The target is a DUF222 domain-containing protein from Mycobacteriaceae: MKSMSRLARHAHPASPTYLLTDRLHRERTVRVTADEITATVSTWLAPLEVQTPLVDELCRSIQDGAWSQAHAIADMLSLDVTVAA

The starting antibody Fv, with VH and VL each numbered sequentially: VH: EVQLLESGGGLVQPGGSLRLSCAASGFTFSSYAMSWVRQAPGKGLEWVSSINYSGTPTYYADSVKGRFTISRDNSKNTLYLQMNSLRAEDTAVYYCARGRRDTPTDPKKDPVWGQGTTVTVSS VL: QAVLTQPASLSASPGASASLTCTLRSGISVGGKNIYWYQQKPGSPPQYLLRYYSDEYKQQGSGVPSRFSGSKDASANAGILLISGLQSEDEADYYCMIYLNYVWVFGGGTKLTVL

Co-folded model of the target and the binder:
Amino acid sequence: MKSMSRLARHAHPASPTYLLTDRLHRERTVRVTADEITATVSTWLAPLEVQTPLVDELCRSIQDGAWSQAHAIADMLSLDVTVAA
Amino acid sequence: EVQLLESGGGLVQPGGSLRLSCAASGFTFSSYAMSWVRQAPGKGLEWVSSINYSGTPTYYADSVKGRFTISRDNSKNTLYLQMNSLRAEDTAVYYCARGRRDTPTDPKKDPVWGQGTTVTVSS
Amino acid sequence: QAVLTQPASLSASPGASASLTCTLRSGISVGGKNIYWYQQKPGSPPQYLLRYYSDEYKQQGSGVPSRFSGSKDASANAGILLISGLQSEDEADYYCMIYLNYVWVFGGGTKLTVL
């Protein structure tokens, strides 16, 4: 029965959002779409002078739904990532 | 106790070769890019070369490209600089230095430099 | 065109403050860089003092007195090393450095004289 509510929103379904948490310098959490993950994480890593293909791999893993890989990469980058409700 | 210990400096004639070594201890060597920095007598600090944590890629100052080769052996926690076709302007104290990390796994520590090893290129 | 420019010399009196500048070349923003500072006394290797990216992201070197501090002047595109309460032992050469990826770039150094 709730399919009608989803269909009423189908013209522009909301992009999934995620909570990113930076573990290192501040316990800060932001809500982002998948498109915003790379830019957000790169901004957090700039003061630490870390440069890695893992940022793009994190984004791709989340978009592909490969959450075991996404969490492993997030751990390497000192991040938490979860699906926002 | 984090340490970097350079060795292999000495007196050499122009056109000669030397190999510098840097023994690292007290940290996870394989997690860091490593660099060589030199200082000619009475001059400022000059970056010479860097090597990524895995051994590639490598980077060189224009003044040493084609003559110097940086390498590392992560199993021995050792950084190397092979210096060929040495010139008088290569005369300097050479420092081994710990560079950038590949991941932000822990809070950053102080930059680490060795005490230096002296290379003199003179006829 | 030098990537980092430092004045060759600076003098200040004991007890005063000295402000050492490190100006980045046009095209490289100071706001995106950690500015590293080193002190070198004659006959000795350089000693790490501190790095400054922002008040949130900065680090004092181990054993470095709190009278040494870093900042930035964005309008001048420069990093700044402030030494307050100058002592005779602060007479030294001071170098700034940034990373450009894996390339290290040093300034030419400032000789600080404490009169």

Nothing here is measured experimentally; all structures and effects on binding are computational predictions.

According to the prediction, VH D102I makes the starting binder better at holding the target. In CDR-H3, Asp102 only grazes target Val50 and Thr52, whereas Ile102 hydrogen-bonds to Thr52 through its backbone. VH Arg100 and Arg101 settle against target Val50, and Arg101 bonds to the target Leu48 backbone, although VL Asn34 and Tyr99 lose contacts. An uncharged, β-branched residue may seat the loop better along this partly nonpolar stretch. The mutant becomes the reference, the design on which further swaps are made and judged.

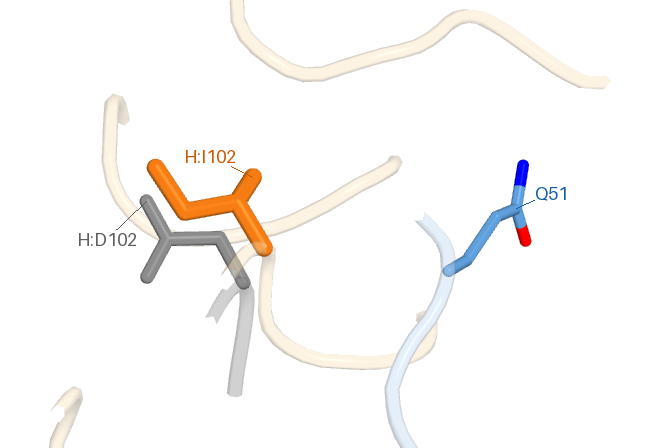
VH D102I beside target Gln51, with the old side chain in gray, the new one in orange and the target in blue. In every panel, a dashed line is a polar contact in that particular model; the text counts only contacts that most of the models share.

The computed effect of VH R100P on binding is about neutral. Arg100 of CDR-H3 lies along target Glu49, Val50 and Gln51 and hydrogen-bonds to Gln51, while proline keeps only the packing against Gln51. Its rigidity may offset the lost contacts. The reference is unchanged.

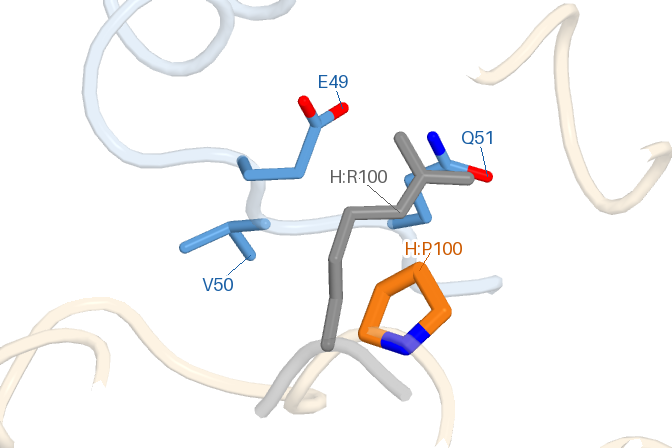
VH R100P with target Glu49, Val50 and Gln51.

Should VL R51N, Y57M and Y102K be adopted, the target is expected to be held far more weakly. Framework Arg51 forms a salt bridge with target Glu49 and bonds to the target Pro47 backbone, and the shorter asparagine does neither. VL Met57 still rests against target His25, Pro47 and Leu48 but lacks the tyrosine's bond to His25, while VL Lys102 stays against target Gln51. The lost polar contacts may together explain the drop, and the swaps are discarded.

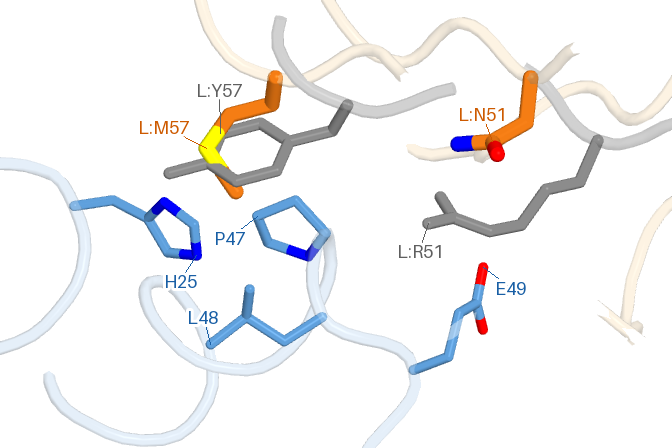
VL Y57M and R51N with target His25, Pro47, Leu48 and Glu49.

VL N101S seems to leave predicted affinity intact. Asn101 of CDR-L3 has no lasting contact, and serine only brushes target Gln51, so either small polar residue appears acceptable at this edge. The reference keeps asparagine.

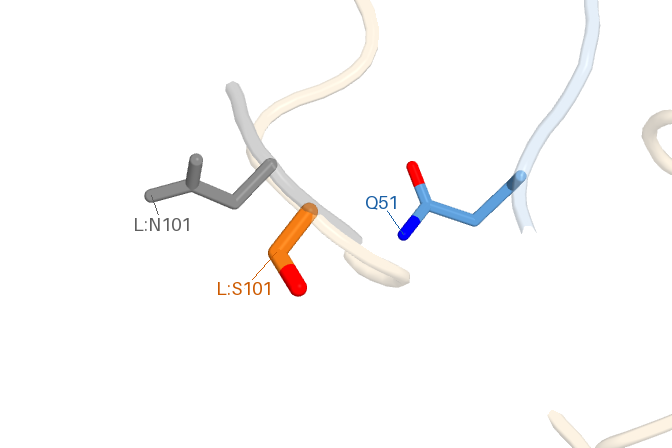
VL N101S with target Gln51.

The modelled interaction between the target and the mutant carrying VH N52T and R101W with VL R51H and Y53L suffers severely. In the reference, VH Asn52 bonds to target Gln51, and VH Arg101 pairs backbone to backbone with target Glu49 and Gln51. VL Arg51 and Tyr53 both engage target Pro47. The mutant cannot be placed reliably on the target, so its contacts are unknown, and it is set aside.

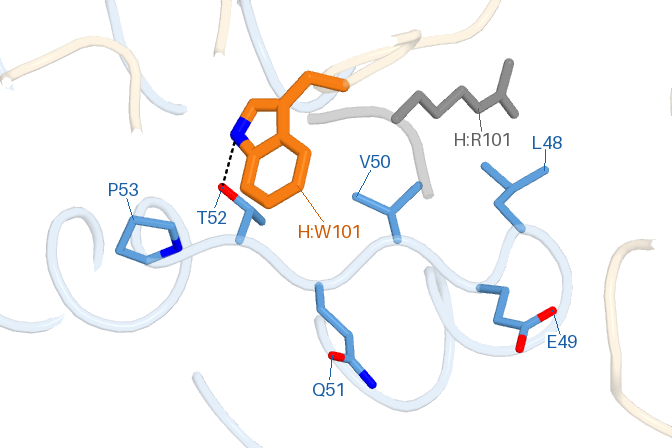
VH R101W with target residues Leu48 through Pro53.

According to the prediction, VH R100K, T103I and P104G with VL L100Q make the binder much worse at holding the target. Beforehand, VH Arg100 bonds to target Gln51, VH Thr103 touches target Met76, and VH Pro104 nestles among target Leu24, Leu45, Val50 and Leu77. VL Leu100 has no stable contact. No dependable complex emerges, but glycine would plausibly vacate the hydrophobic patch and loosen CDR-H3. The reference stands.

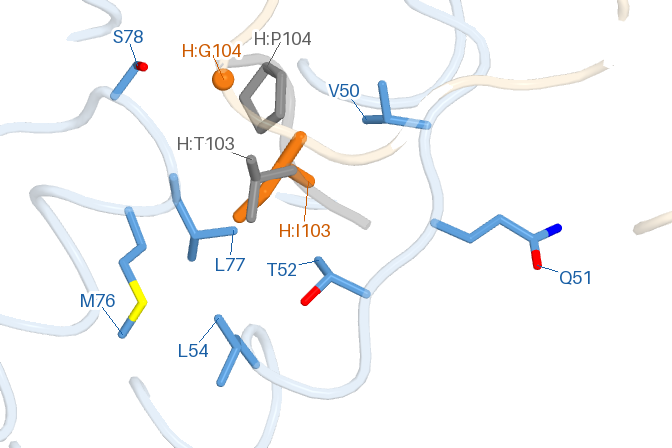
VH T103I and P104G with target residues including Val50, Met76 and Leu77.

The predicted effect of VH R100G and T105L with VL N34Q and Y102H is strongly detrimental. In the reference, VH Arg100 and VL Tyr102 meet target Gln51, VL Asn34 bonds to the target Ala46 backbone, and VH Thr105 skims target Asp75, Met76 and Ser78. The mutant's binding mode is uncertain. Since proline is tolerated at VH position 100, glycine's flexibility is a likelier problem than the missing arginine, though any of the swaps could contribute. None is kept.

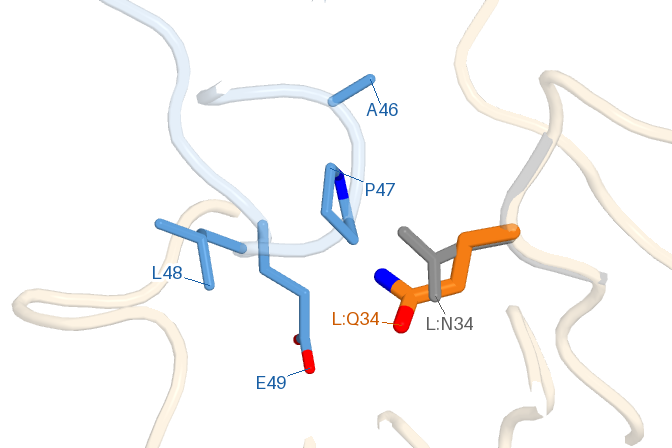
VL N34Q, overlaid on the reference pose, with target Ala46 through Glu49.

Should VH A33S and R101Y with VL N34Y and Y102S be adopted, the target is predicted to be held more weakly. VH Tyr101 lacks the arginine's hydrogen bonds to the backbone of target Leu48, Glu49 and Gln51, and contact with Gln51 fades at VH Ser33 and VL Ser102. VL Tyr34 bonds to the target backbone at Pro47 instead of Ala46, and VH Tyr53 gains a bond at Gln51, apparently without making up the losses. The reference is retained.

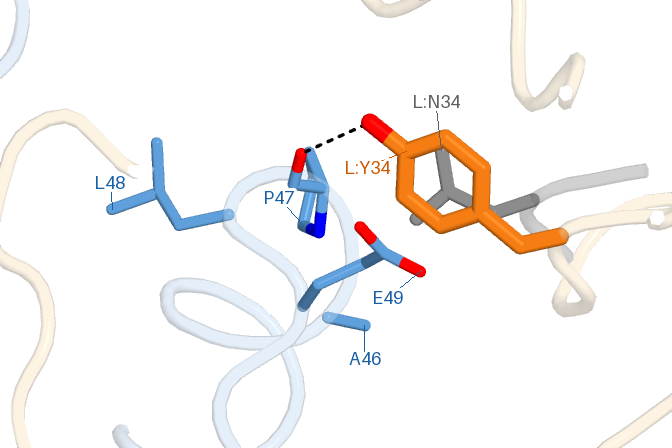
VL N34Y with target Ala46 through Glu49.

VH R101S, T103Y and P104E with VL Y102P seem to diminish computed affinity sharply. The original CDR-H3 residues engage the target's Leu48 to Gln51 stretch, Met76 and hydrophobic patch, and VL Tyr102 leans on target Gln51. No trustworthy arrangement is found for the mutant. Placing glutamate among leucines is one plausible cost, but it is not tested alone. These swaps are dropped.

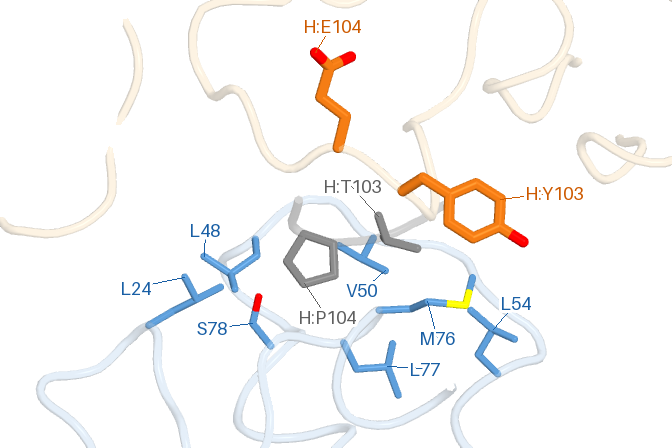
VH P104E and T103Y, overlaid on the reference pose, with target residues including Leu24, Val50, Met76 and Leu77.

The predicted interaction between the target and the mutant carrying VH R100P and P107Y with VL N34R and N101S benefits. VH Tyr107 reaches target Leu24 and Leu48, where proline has no regular contact. VL Arg34 in CDR-L1 keeps the bond to the target Ala46 backbone, adds one at Leu48, and lies along Pro47 to Glu49. VH Ile102 gains target Leu54, while VH Arg101 gives up target Leu48 and Val50. R100P and N101S are each about neutral alone, which points to the other swaps or to the combination. This mutant becomes the reference.

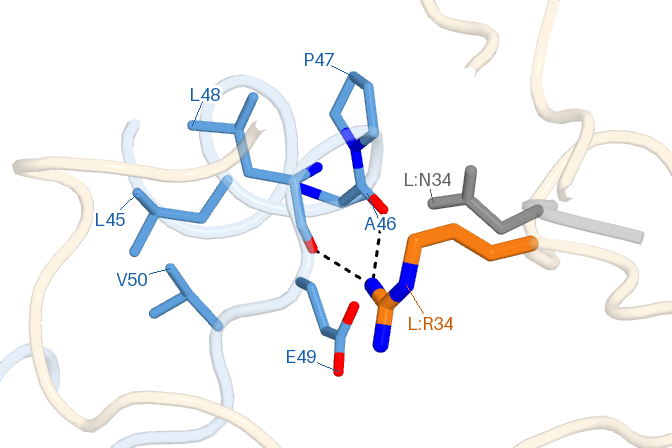
VL N34R with target Leu45 through Val50.

According to the prediction, VH N52L, Y53V and P104F make the binder far worse at holding the target. In the reference, CDR-H2 meets target Pro53 through Tyr53 and, marginally, Asn52, while VH Pro104 sits against target Leu24, Leu45 and Leu77. The mutant's placement is unresolved. Phenylalanine is hydrophobic but may be too bulky or lack proline's backbone constraint, and the CDR-H2 swaps may also matter. The reference is unchanged.

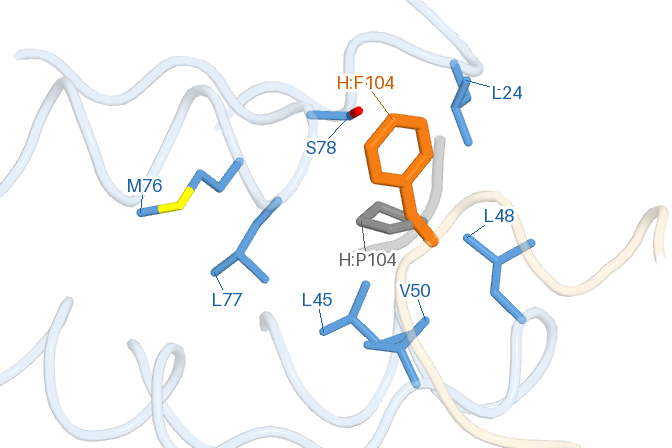
VH P104F with target residues including Leu24, Leu45, Val50 and Leu77.

The modelled effect of VL W104M on binding is roughly neutral. Neither residue at this CDR-L3 position contacts the target consistently. Elsewhere, VL Glu56 gains a hydrogen bond to target His25, while VH Tyr53 and Pro100 leave target Pro53 and Glu49, respectively. These shifts may cancel, and the reference keeps tryptophan.

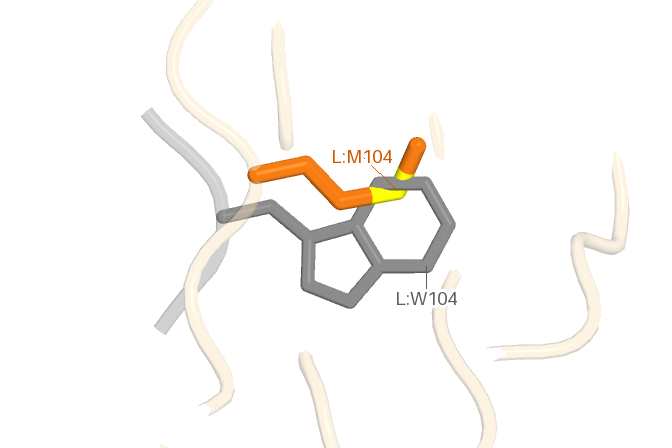
VL W104M, with no target residue near enough to draw.

Should VH Y53N and Y107D with VL S101I and Y102D be adopted, the target is expected to be held much more weakly. VH Asn53 loses target Pro53, VH Asp107 loses target Leu24 and Leu48, and VL Asp102 scarcely reaches target Gln51. VL Ile101 adds a backbone bond to Gln51, but short polar side chains probably cannot replace the packing of the aromatic rings. The mutant is not carried forward.

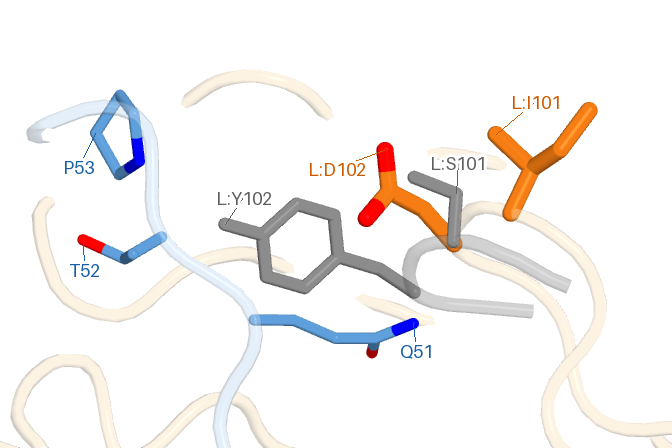
VL Y102D and S101I with target Gln51, Thr52 and Pro53.

VH P57L with VL R34N and W104M seems to enhance predicted affinity. The restored VL Asn34 hydrogen-bonds to target Glu49 and the Pro47 backbone, replacing arginine's bonds at Ala46 and Leu48. VH Pro104 regains target Val50 and VL Tyr99 meets Glu49, although VL Arg51 loses its salt bridge. Neither VH Leu57 in CDR-H2 nor VL Met104 has a persistent contact, and W104M alone is about neutral, so the contacts do not settle the source of the gain. The mutant becomes the reference.

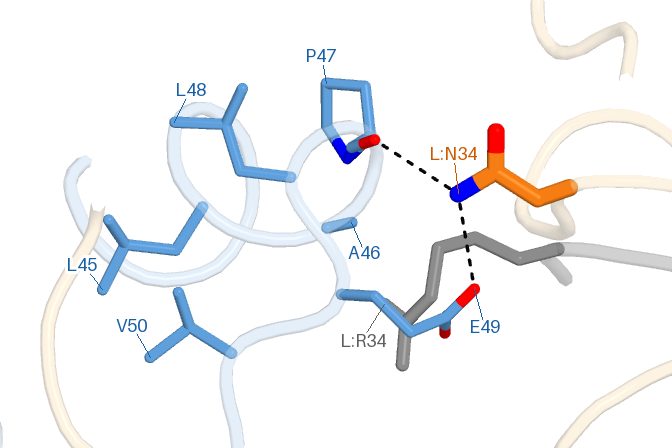
VL R34N with target Leu45 through Val50.

The computed interaction between the target and the mutant carrying VH P104S with VL Y53F and S101N suffers greatly. VH Ser104 bonds to the backbone of target Met76 and Leu77 but loses proline's packing against Leu45 and Val50. VL Phe53 preserves contact with target Ala46 and Pro47, and VL Asn101 remains peripheral. Losing proline's nonpolar fit is therefore the likeliest cause, although it is not isolated. The reference stands.

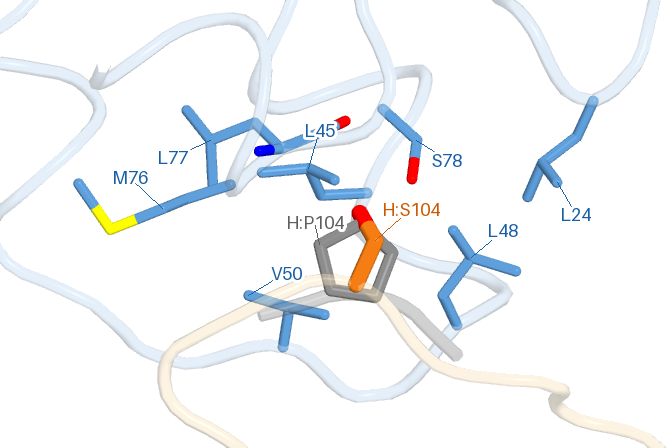
VH P104S with target residues including Leu45, Val50, Met76 and Leu77.

The best design overall carries VH P57L, R100P, D102I and P107Y with VL N101S and W104M, and is predicted to bind far better than the start: VH: EVQLLESGGGLVQPGGSLRLSCAASGFTFSSYAMSWVRQAPGKGLEWVSSINYSGTLTYYADSVKGRFTISRDNSKNTLYLQMNSLRAEDTAVYYCARGPRITPTDYKKDPVWGQGTTVTVSS VL: QAVLTQPASLSASPGASASLTCTLRSGISVGGKNIYWYQQKPGSPPQYLLRYYSDEYKQQGSGVPSRFSGSKDASANAGILLISGLQSEDEADYYCMIYLSYVMVFGGGTKLTVL

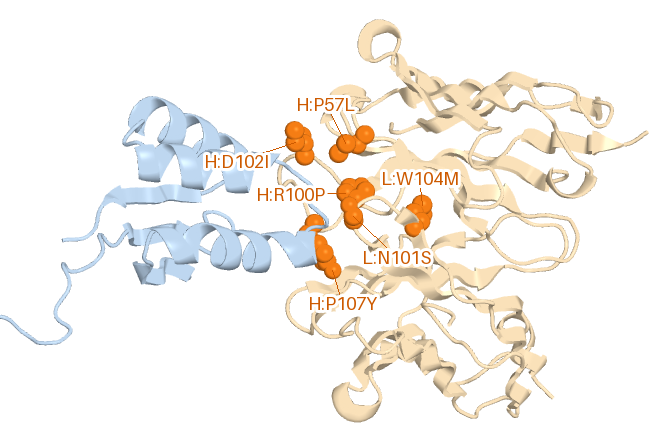
The final complex, with the target in pale blue, the binder in pale orange and side chains that differ from the start as orange spheres.

The predictions favor a CDR-H3 that follows the target's Glu49 to Thr52 loop through backbone hydrogen bonds from VH Arg101 and Ile102, with isoleucine preferred over aspartate. They also favor compact, nonpolar VH Pro104 against target Leu45, Val50 and Leu77, and aromatic VH Tyr107 beside target Leu48. VH position 100 accepts arginine or proline. Around this core, tyrosines at VH 53 and VL 53, 57 and 102 cover target Pro53, Pro47, His25 and Gln51, while VL Asn34 and Tyr36 supply hydrogen bonds to target Glu49. The predictions disfavor replacing VH Pro104, VH Arg101 or VL Arg51, or trading contacting tyrosines for short polar residues, though each of these cautions rests on mutants with several swaps.